# Nanobody binding to FlgN

The target is the flagellar protein FlgN from Pontibacter.

Target sequence: MENLVEYLDESLVPLEEKTKTYLDVEHNIRLLEVELLSLQSIRPDFSPDSQDAEQSASAGNLSRKLNDKEKRLAELVEYYKALRQEVINMLPETNRLFELNLGYGPSMVGYFTIDPETHQPLPEPVLRIVH

Starting nanobody, numbered sequentially along the chain: EVQLVESGGGLVQAGGSLRLSCAASGSSSVRLRMRWYRQAPGKQRELVASIWSLFFRAYVDSVKGRFTISRDNAENTLYLQMNSLKPEDTAVYYCWDKSYGPGVQYYWGQGTQVTVSS

Modelled complex:
């Protein structure tokens, strides 16, 4: 039996692929934040009035491990912001939902400057991804 | 390089509400974490609430359910919504920012006074 890949609209394939990457990076950020939260719980008293983290670098591998992961988090956040803008730029129109196949059935993606229920301007534009 | 400016403090009666703001200006660095701290007279500065880049928020137990930390991504503004205020919440409230680029840097605001009368 042929493995049927369902493309809901072939002109949206680049957007569909970008949106999948965007959501994957979001997931990786979530995992890294959970990891950092766990590592912070074992870090000795981080004082806001001192830079004990840098001066506790003599405590060795934990401080270096945290620094490496915080650098990675910053890199992922910058990548995530770029991906978000690419998704927005690939949408054919604002204020409209587009149906995409993101791997687990149809999903809806749209970028809104107007509330679709009230027809009033939003305080901030919003990228919506609905499953 | 980053400047943090708090506002929204003041005098309020117990049971009342205030919304603190912290405007971040300057650098194009990546904000990794932002926090609110507070310092009551004669006490050490203590963590009140923390917000991470996307998902996690944490609160000290004494404010859970009453305070909400949030951030406006478009304006680089940190907020603290304080409801059901108690005299014990009286303190100078400080905004704190941990940013990356290049390297990790930390920034403090100047503080805003919150006074809760009984």
């Amino acid at each position: 039996m042929e493995n049927l890949v369902e493309y809901l609209d072939e002109s949206l394939v680049p957007l569909e692929e970008k949106t999948k990457t965007y959501l994957d990076v979001e997931h990786n950020i979530r995992l890294l934040e959970v990891e950092l939260l766990s590592l912070q719980s074992i870090r000795p008293d981080f004082s806001p009035d001192s830079q004990d983290a840098e001066q506790s670098a003599s405590a060795g591998n934990l401080s270096r491990k945290l620094n490496d992961k915080e650098k990675r988090l910053a890199e992922l956040v910058e990548y995530y912001k770029a991906l978000r803008q690419e998704v927005i730029n690939m949408l054919p129109e604002t204020n409209r939902l587009f149906e995409l196949n993101l791997g687990y059935g149809p999903s809806m993606v749209g970028y809104f400057t107007i509330d679709p229920e009230t027809h009033q301007p939003l305080p901030e534009p919003v990228l919506r991804i609905v499953h | 390089e980053v400047q943090l400016v708090e506002s929204g403090g003041g005098l309020v009666q117990a049971g009342g509400s205030l919304r603190l703001s912290c405007a971040a200006s300057g650098s194009s660095s990546v904000r990794l974490r932002m926090r609110w701290y507070r310092q009551a007279p004669g006490k050490q500065r203590e963590l009140v609430a923390s917000i991470w880049s996307l998902f996690f928020r944490a609160y000290v137990d004494s404010v859970k359910g009453r305070f909400t930390i949030s951030r406006d991504n478009a304006e680089n503004t940190l907020y603290l919504q304080m409801n059901s205020l108690k005299p014990e919440d009286t303190a100078v409230y400080y905004c704190w920012d941990k940013s990356y680029g290049p390297g990790v840097q930390y920034y403090w605001g100047q503080g805003t006074q919150v006074t809760v009368s009984s």

Every structure and every effect on binding described here comes from computation, not from experiment.

## The CDR3 lysine and the CDR2 loop

What does K98R do in the binder's CDR3? It is predicted to be deleterious. K98 forms a salt bridge with target E70 while lying near the positive target R43. The arginine variant cannot be placed reliably, so no new contacts explain the loss. The starting design remains the incumbent.

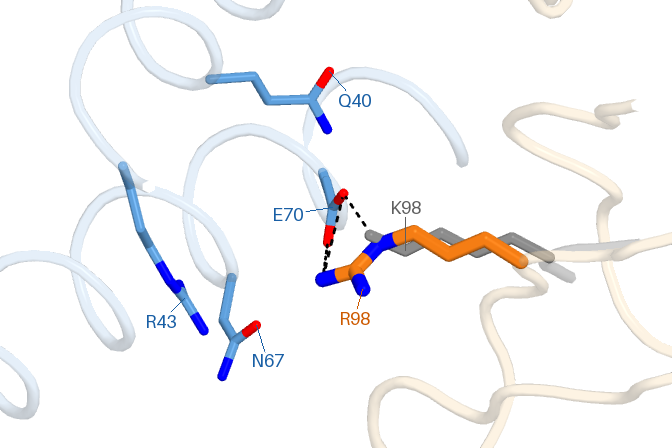
K98R beside target Q40, R43, N67 and E70, with the old side chain gray, the new one orange and target residues blue. In every panel, a dashed line is a polar contact in that particular model; only those that persist from model to model count as bonds in the text.

How does W52I in CDR2 fare? This mutation is predicted to be beneficial and is kept. Tryptophan lies against target E33, L36, L37 and Q40, whereas isoleucine touches only E33 and L37. Binder S53 loses a backbone hydrogen bond but settles against target E33 and L73, and binder L54 reaches target V77. Less bulk may let the loop sit closer.

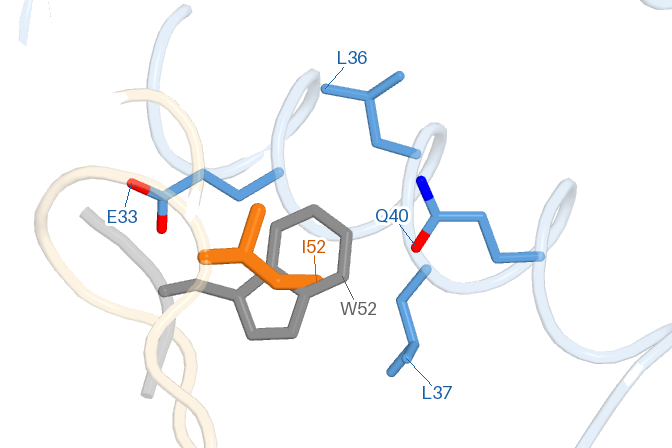
W52I with target E33, L36, L37 and Q40.

What about S53L+L54K, just along the loop? The pair is predicted to be strongly deleterious and is dropped. In the incumbent, S53 hydrogen-bonds to target E33, and L54 rests on target I29, V77 and Y80. The variant has no dependable binding pose. A charge on that hydrophobic patch or crowding at position 53 could be responsible.

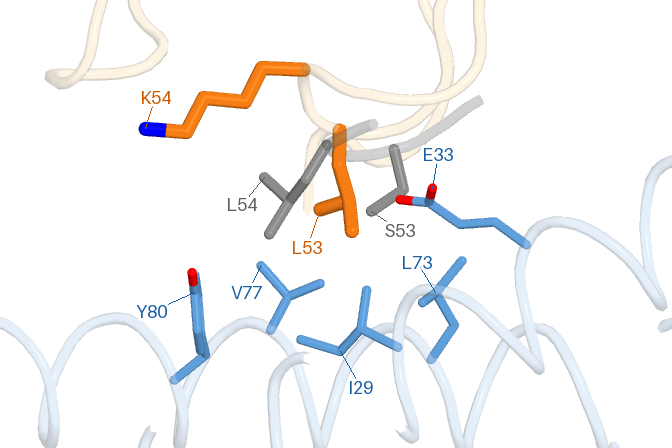
S53L+L54K laid onto the incumbent's pose, with target I29, E33, L73, V77 and Y80.

What happens when I52Q makes position 52 polar? The change is predicted to be beneficial, giving a new incumbent. Glutamine gives up target L37 but stays against target E33 and hydrogen-bonds to its backbone. That bond may outweigh the lost hydrophobic contact.

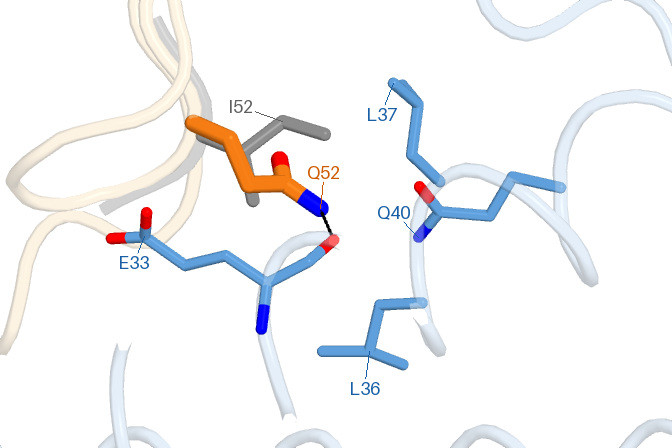
I52Q with target E33, L36, L37 and Q40.

How does K98R behave on this background? Here it is predicted to be neutral, and lysine stays. K98 pairs with both D45 and E70 of the target. Arginine keeps only the E70 bridge and approaches target R43, while binder N73 gains a hydrogen bond to the backbone of target P125. These changes may offset one another.

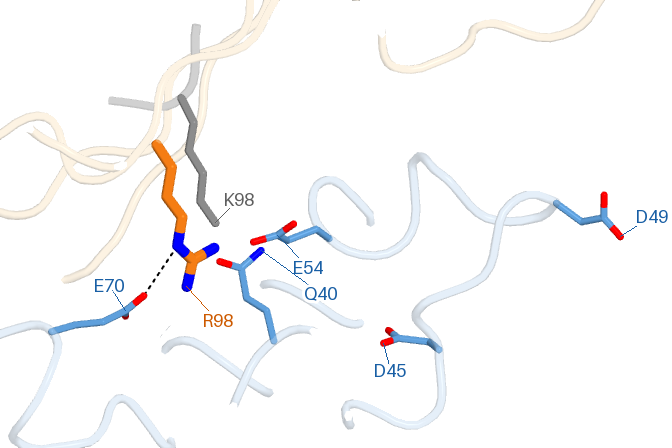
K98R with target Q40, D45, D49, E54 and E70.

## CDR1 and CDR2 against the target helices

What does an aromatic ring do in L54F? The variant is predicted to be strongly deleterious, so leucine remains. L54 fits against target I29, V77 and Y80 while its backbone bonds to target E33. Phenylalanine yields no trustworthy pose, perhaps because its rigid ring is too large for the site.

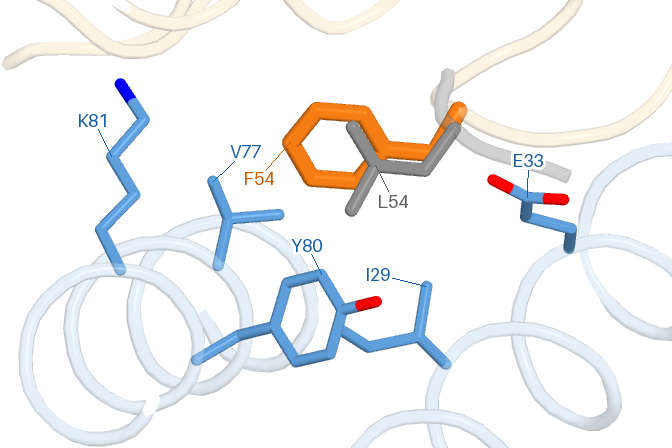
L54F with target I29, E33, V77, Y80 and K81.

And removing the ring next door, with F55I? This is predicted to be deleterious and is not kept. F55 spreads across target E26, I29, R30, E33 and Y80. Isoleucine only grazes R30, the binder shifts, and the backbone bonds from positions 55 and 56 to E33 disappear. The broad phenyl face probably helps seat the loop.

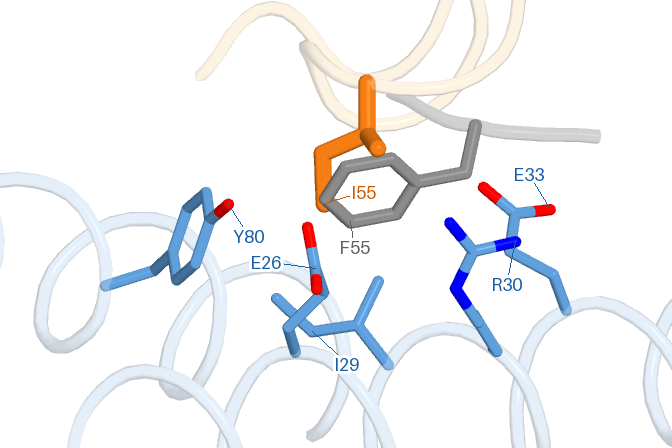
F55I with target E26, I29, R30, E33 and Y80.

What follows from L32Y+F55W, which enlarges residues in CDR1 and CDR2? Together they are predicted to be strongly deleterious, and the incumbent stands. Y32 leaves target A74 for L36 and a hydrogen bond to Q40. W55 loses target Y80 and the backbone bond to E33. The pose moves, and binder V30 parts from target V77 and E78. Extra bulk may displace the binder, though neither mutation can be blamed alone.

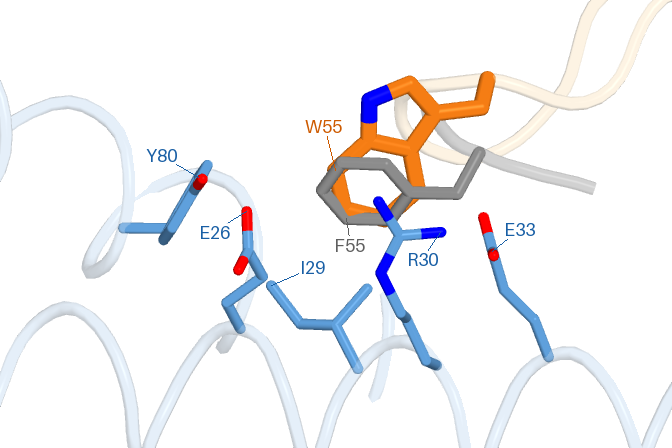
F55W with target E26, I29, R30, E33 and Y80.

How do the same two loops respond to V30T+F56L? The combination is predicted to be beneficial and becomes the incumbent. Threonine, shaped much like valine, keeps target A74, V77 and E78 and adds a hydrogen bond to E78. L56 retains the backbone bond to target E33 and packs against E33 and V34 as well as L37. Either change could supply the gain.

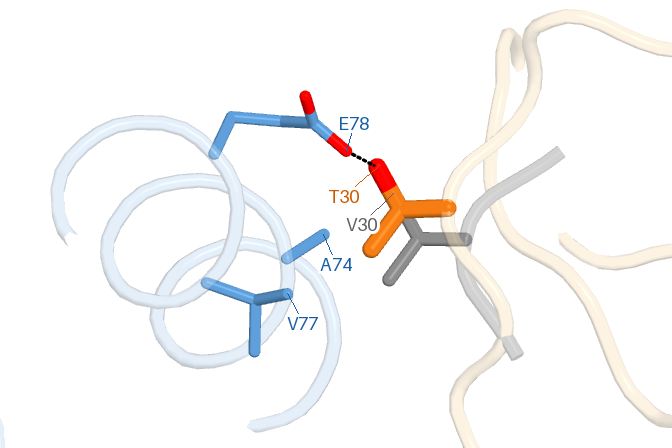
V30T with target A74, V77 and E78.

What is the effect of R33Q+Q52I? It is predicted to be beneficial, and both mutations carry forward. In CDR1, Q33 hydrogen-bonds to target Q40 as arginine does, but without the charge, and I52 regains target L37. Because glutamine is favored at 52 while R33 is present, the gain may come from R33Q or from the pairing.

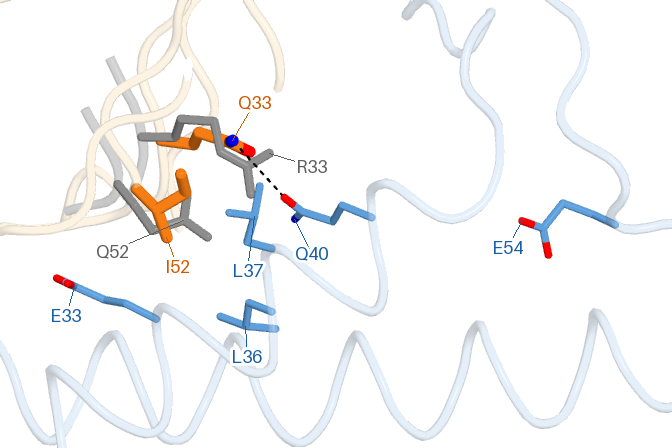
R33Q+Q52I with target E33, L36, L37, Q40 and E54.

How does CDR2 take S53A+L54I+L56G? This variant is predicted to be deleterious and is set aside. A53 lacks serine's hydrogen bond to target E33, and I54 loses target I29. G56 keeps its backbone bond but has no side chain to cover target E33, V34 and L37. Thinner packing is a plausible cause, though the mutations are not separated here.

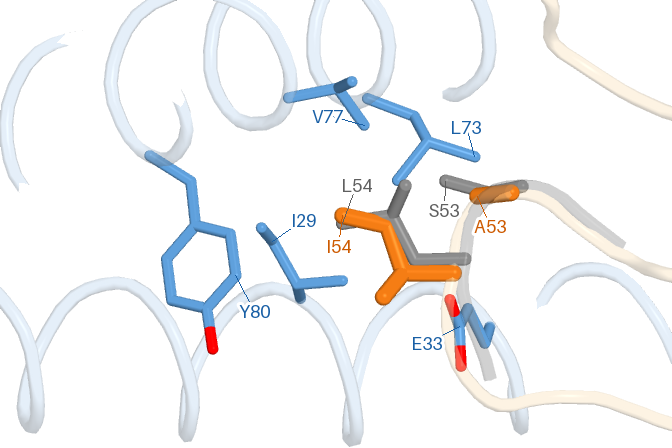
S53A and L54I with target I29, E33, L73, V77 and Y80.

What does L56P alone do? Proline is predicted to be strongly deleterious, so L56 stays. Position 56 loses all stable contact with the target, and binder Q33, S53 and L54 lose target Q40, L73 and V77, respectively. Proline has no backbone NH to donate to target E33, and its ring may also distort the loop.

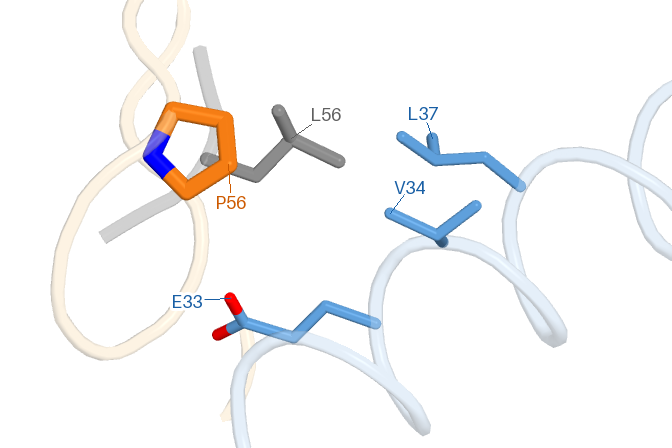
L56P with target E33, V34 and L37.

## CDR3 side chains

What does K98R do now that the binder carries Q33? The mutation is predicted to be neutral and is not adopted. Lysine and arginine each form a salt bridge with target E70, so either cation appears adequate on this background.

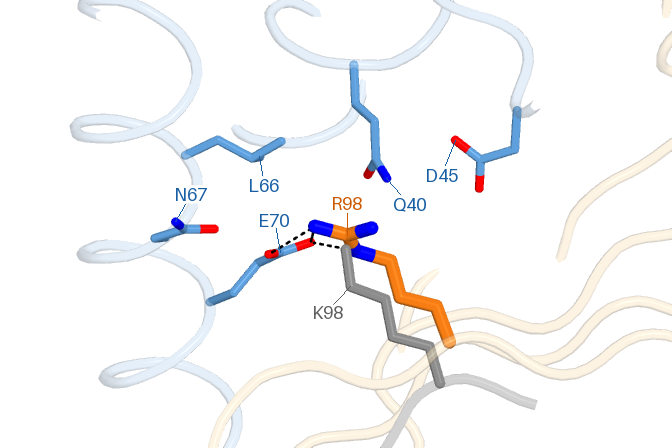
K98R with target Q40, D45, L66, N67 and E70.

And P102S, further along CDR3? It too is predicted to be neutral, leaving the incumbent unchanged. Neither residue makes lasting contact with the target. New contacts elsewhere, from binder Y106 to target Q51 and E54 and from binder N73 to target E124, bring no evident advantage.

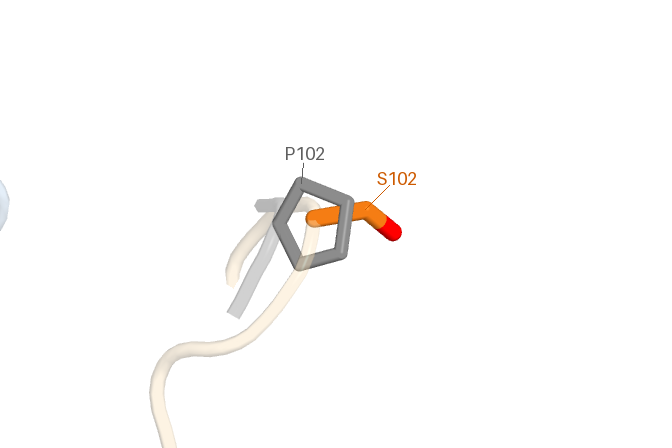
P102S, with no target residue close enough to be drawn.

## CDR2 around target E33 and L37

What comes of S53A+K98R? The pair is predicted to be neutral and is not carried forward. A53 loses the hydrogen bond to target E33 but still touches E33 and L73, while R98 keeps the bridge to target E70. Since K98R alone changes little, the serine hydroxyl seems dispensable. That points to L54I or L56G as the likelier cost in the earlier triple variant.

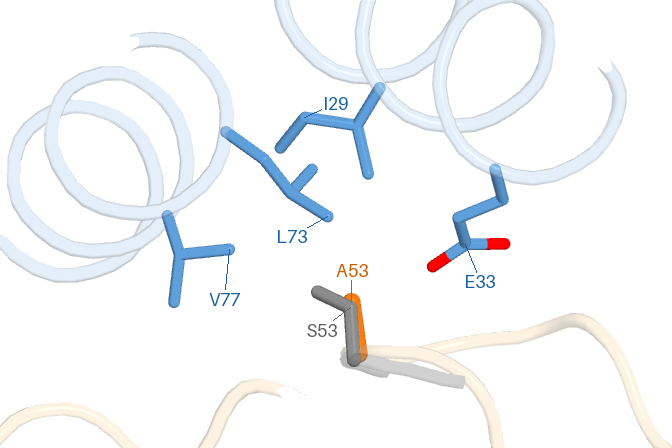
S53A with target I29, E33, L73 and V77.

How does S50F+S53G+P102S compare? It is predicted to be beneficial, and all three mutations enter the incumbent. F50 reaches target L37, where serine makes no stable contact. G53 only brushes target E33 and L73, and S102 stays off the interface. Binder T30 gains packing with target E78, while binder L54 loses target I29. With P102S neutral alone, the gain probably arises from the new ring, the flexible glycine or both.

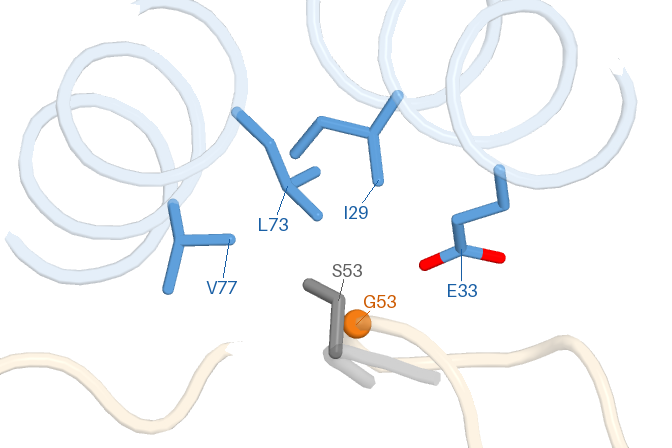
S53G with target I29, E33, L73 and V77.

What does I52W do in this remodelled loop? Restoring tryptophan is predicted to be deleterious, and isoleucine stays. I52 lies against target E33, L36 and L37. The indole keeps L36 but turns to target Q40 and E70, hydrogen-bonding to the latter. The binder shifts, losing the bond from its Q33 to Q40 and the contact from its L56 to target V34. The ring seems too bulky for the loop's preferred seating.

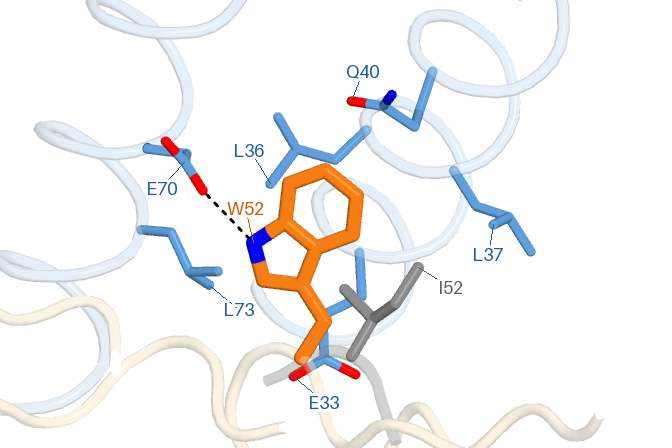
I52W with target E33, L36, L37, Q40, E70 and L73.

## The whole interface

The best design is the start plus V30T+R33Q+S50F+W52I+S53G+F56L+P102S. Together these mutations are predicted to be strongly beneficial, and the interface is modelled with confidence.

Final sequence: EVQLVESGGGLVQAGGSLRLSCAASGSSSTRLQMRWYRQAPGKQRELVAFIIGLFLRAYVDSVKGRFTISRDNAENTLYLQMNSLKPEDTAVYYCWDKSYGSGVQYYWGQGTQVTVSS

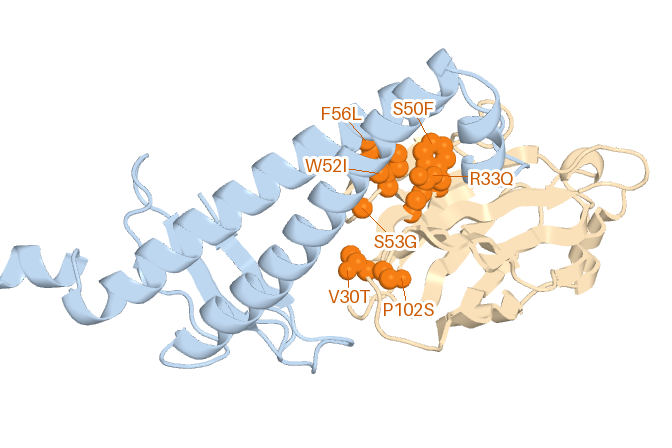
The final complex, with the target pale blue, the binder pale orange and side chains that differ from the start as orange spheres.

The predictions favor a CDR2 whose backbone at positions 54 to 56 hydrogen-bonds to target E33, surrounded by well-sized hydrophobic side chains. Binder L54 meets target V77 and Y80, binder F55 spans target E26, I29, R30 and Y80, and binder F50, I52 and L56 gather around target L37. Position 52 suits a medium-sized residue, isoleucine or glutamine depending on context, and position 53 a small one.

Outside CDR2, the favored design uses uncharged polar residues, T30 and Q33, to hydrogen-bond to target E78 and Q40. Binder L32 and Y100 cover the helix around target A74, and K98 supplies a positive partner for target E70, with no predicted advantage from arginine.

The predictions argue against tryptophan at 52, phenylalanine at 54, isoleucine at 55 and proline at 56. They also disfavor S53L+L54K, L32Y+F55W and S53A+L54I+L56G, combinations that appear to crowd the hydrophobic contacts, put charge among them or pare them away.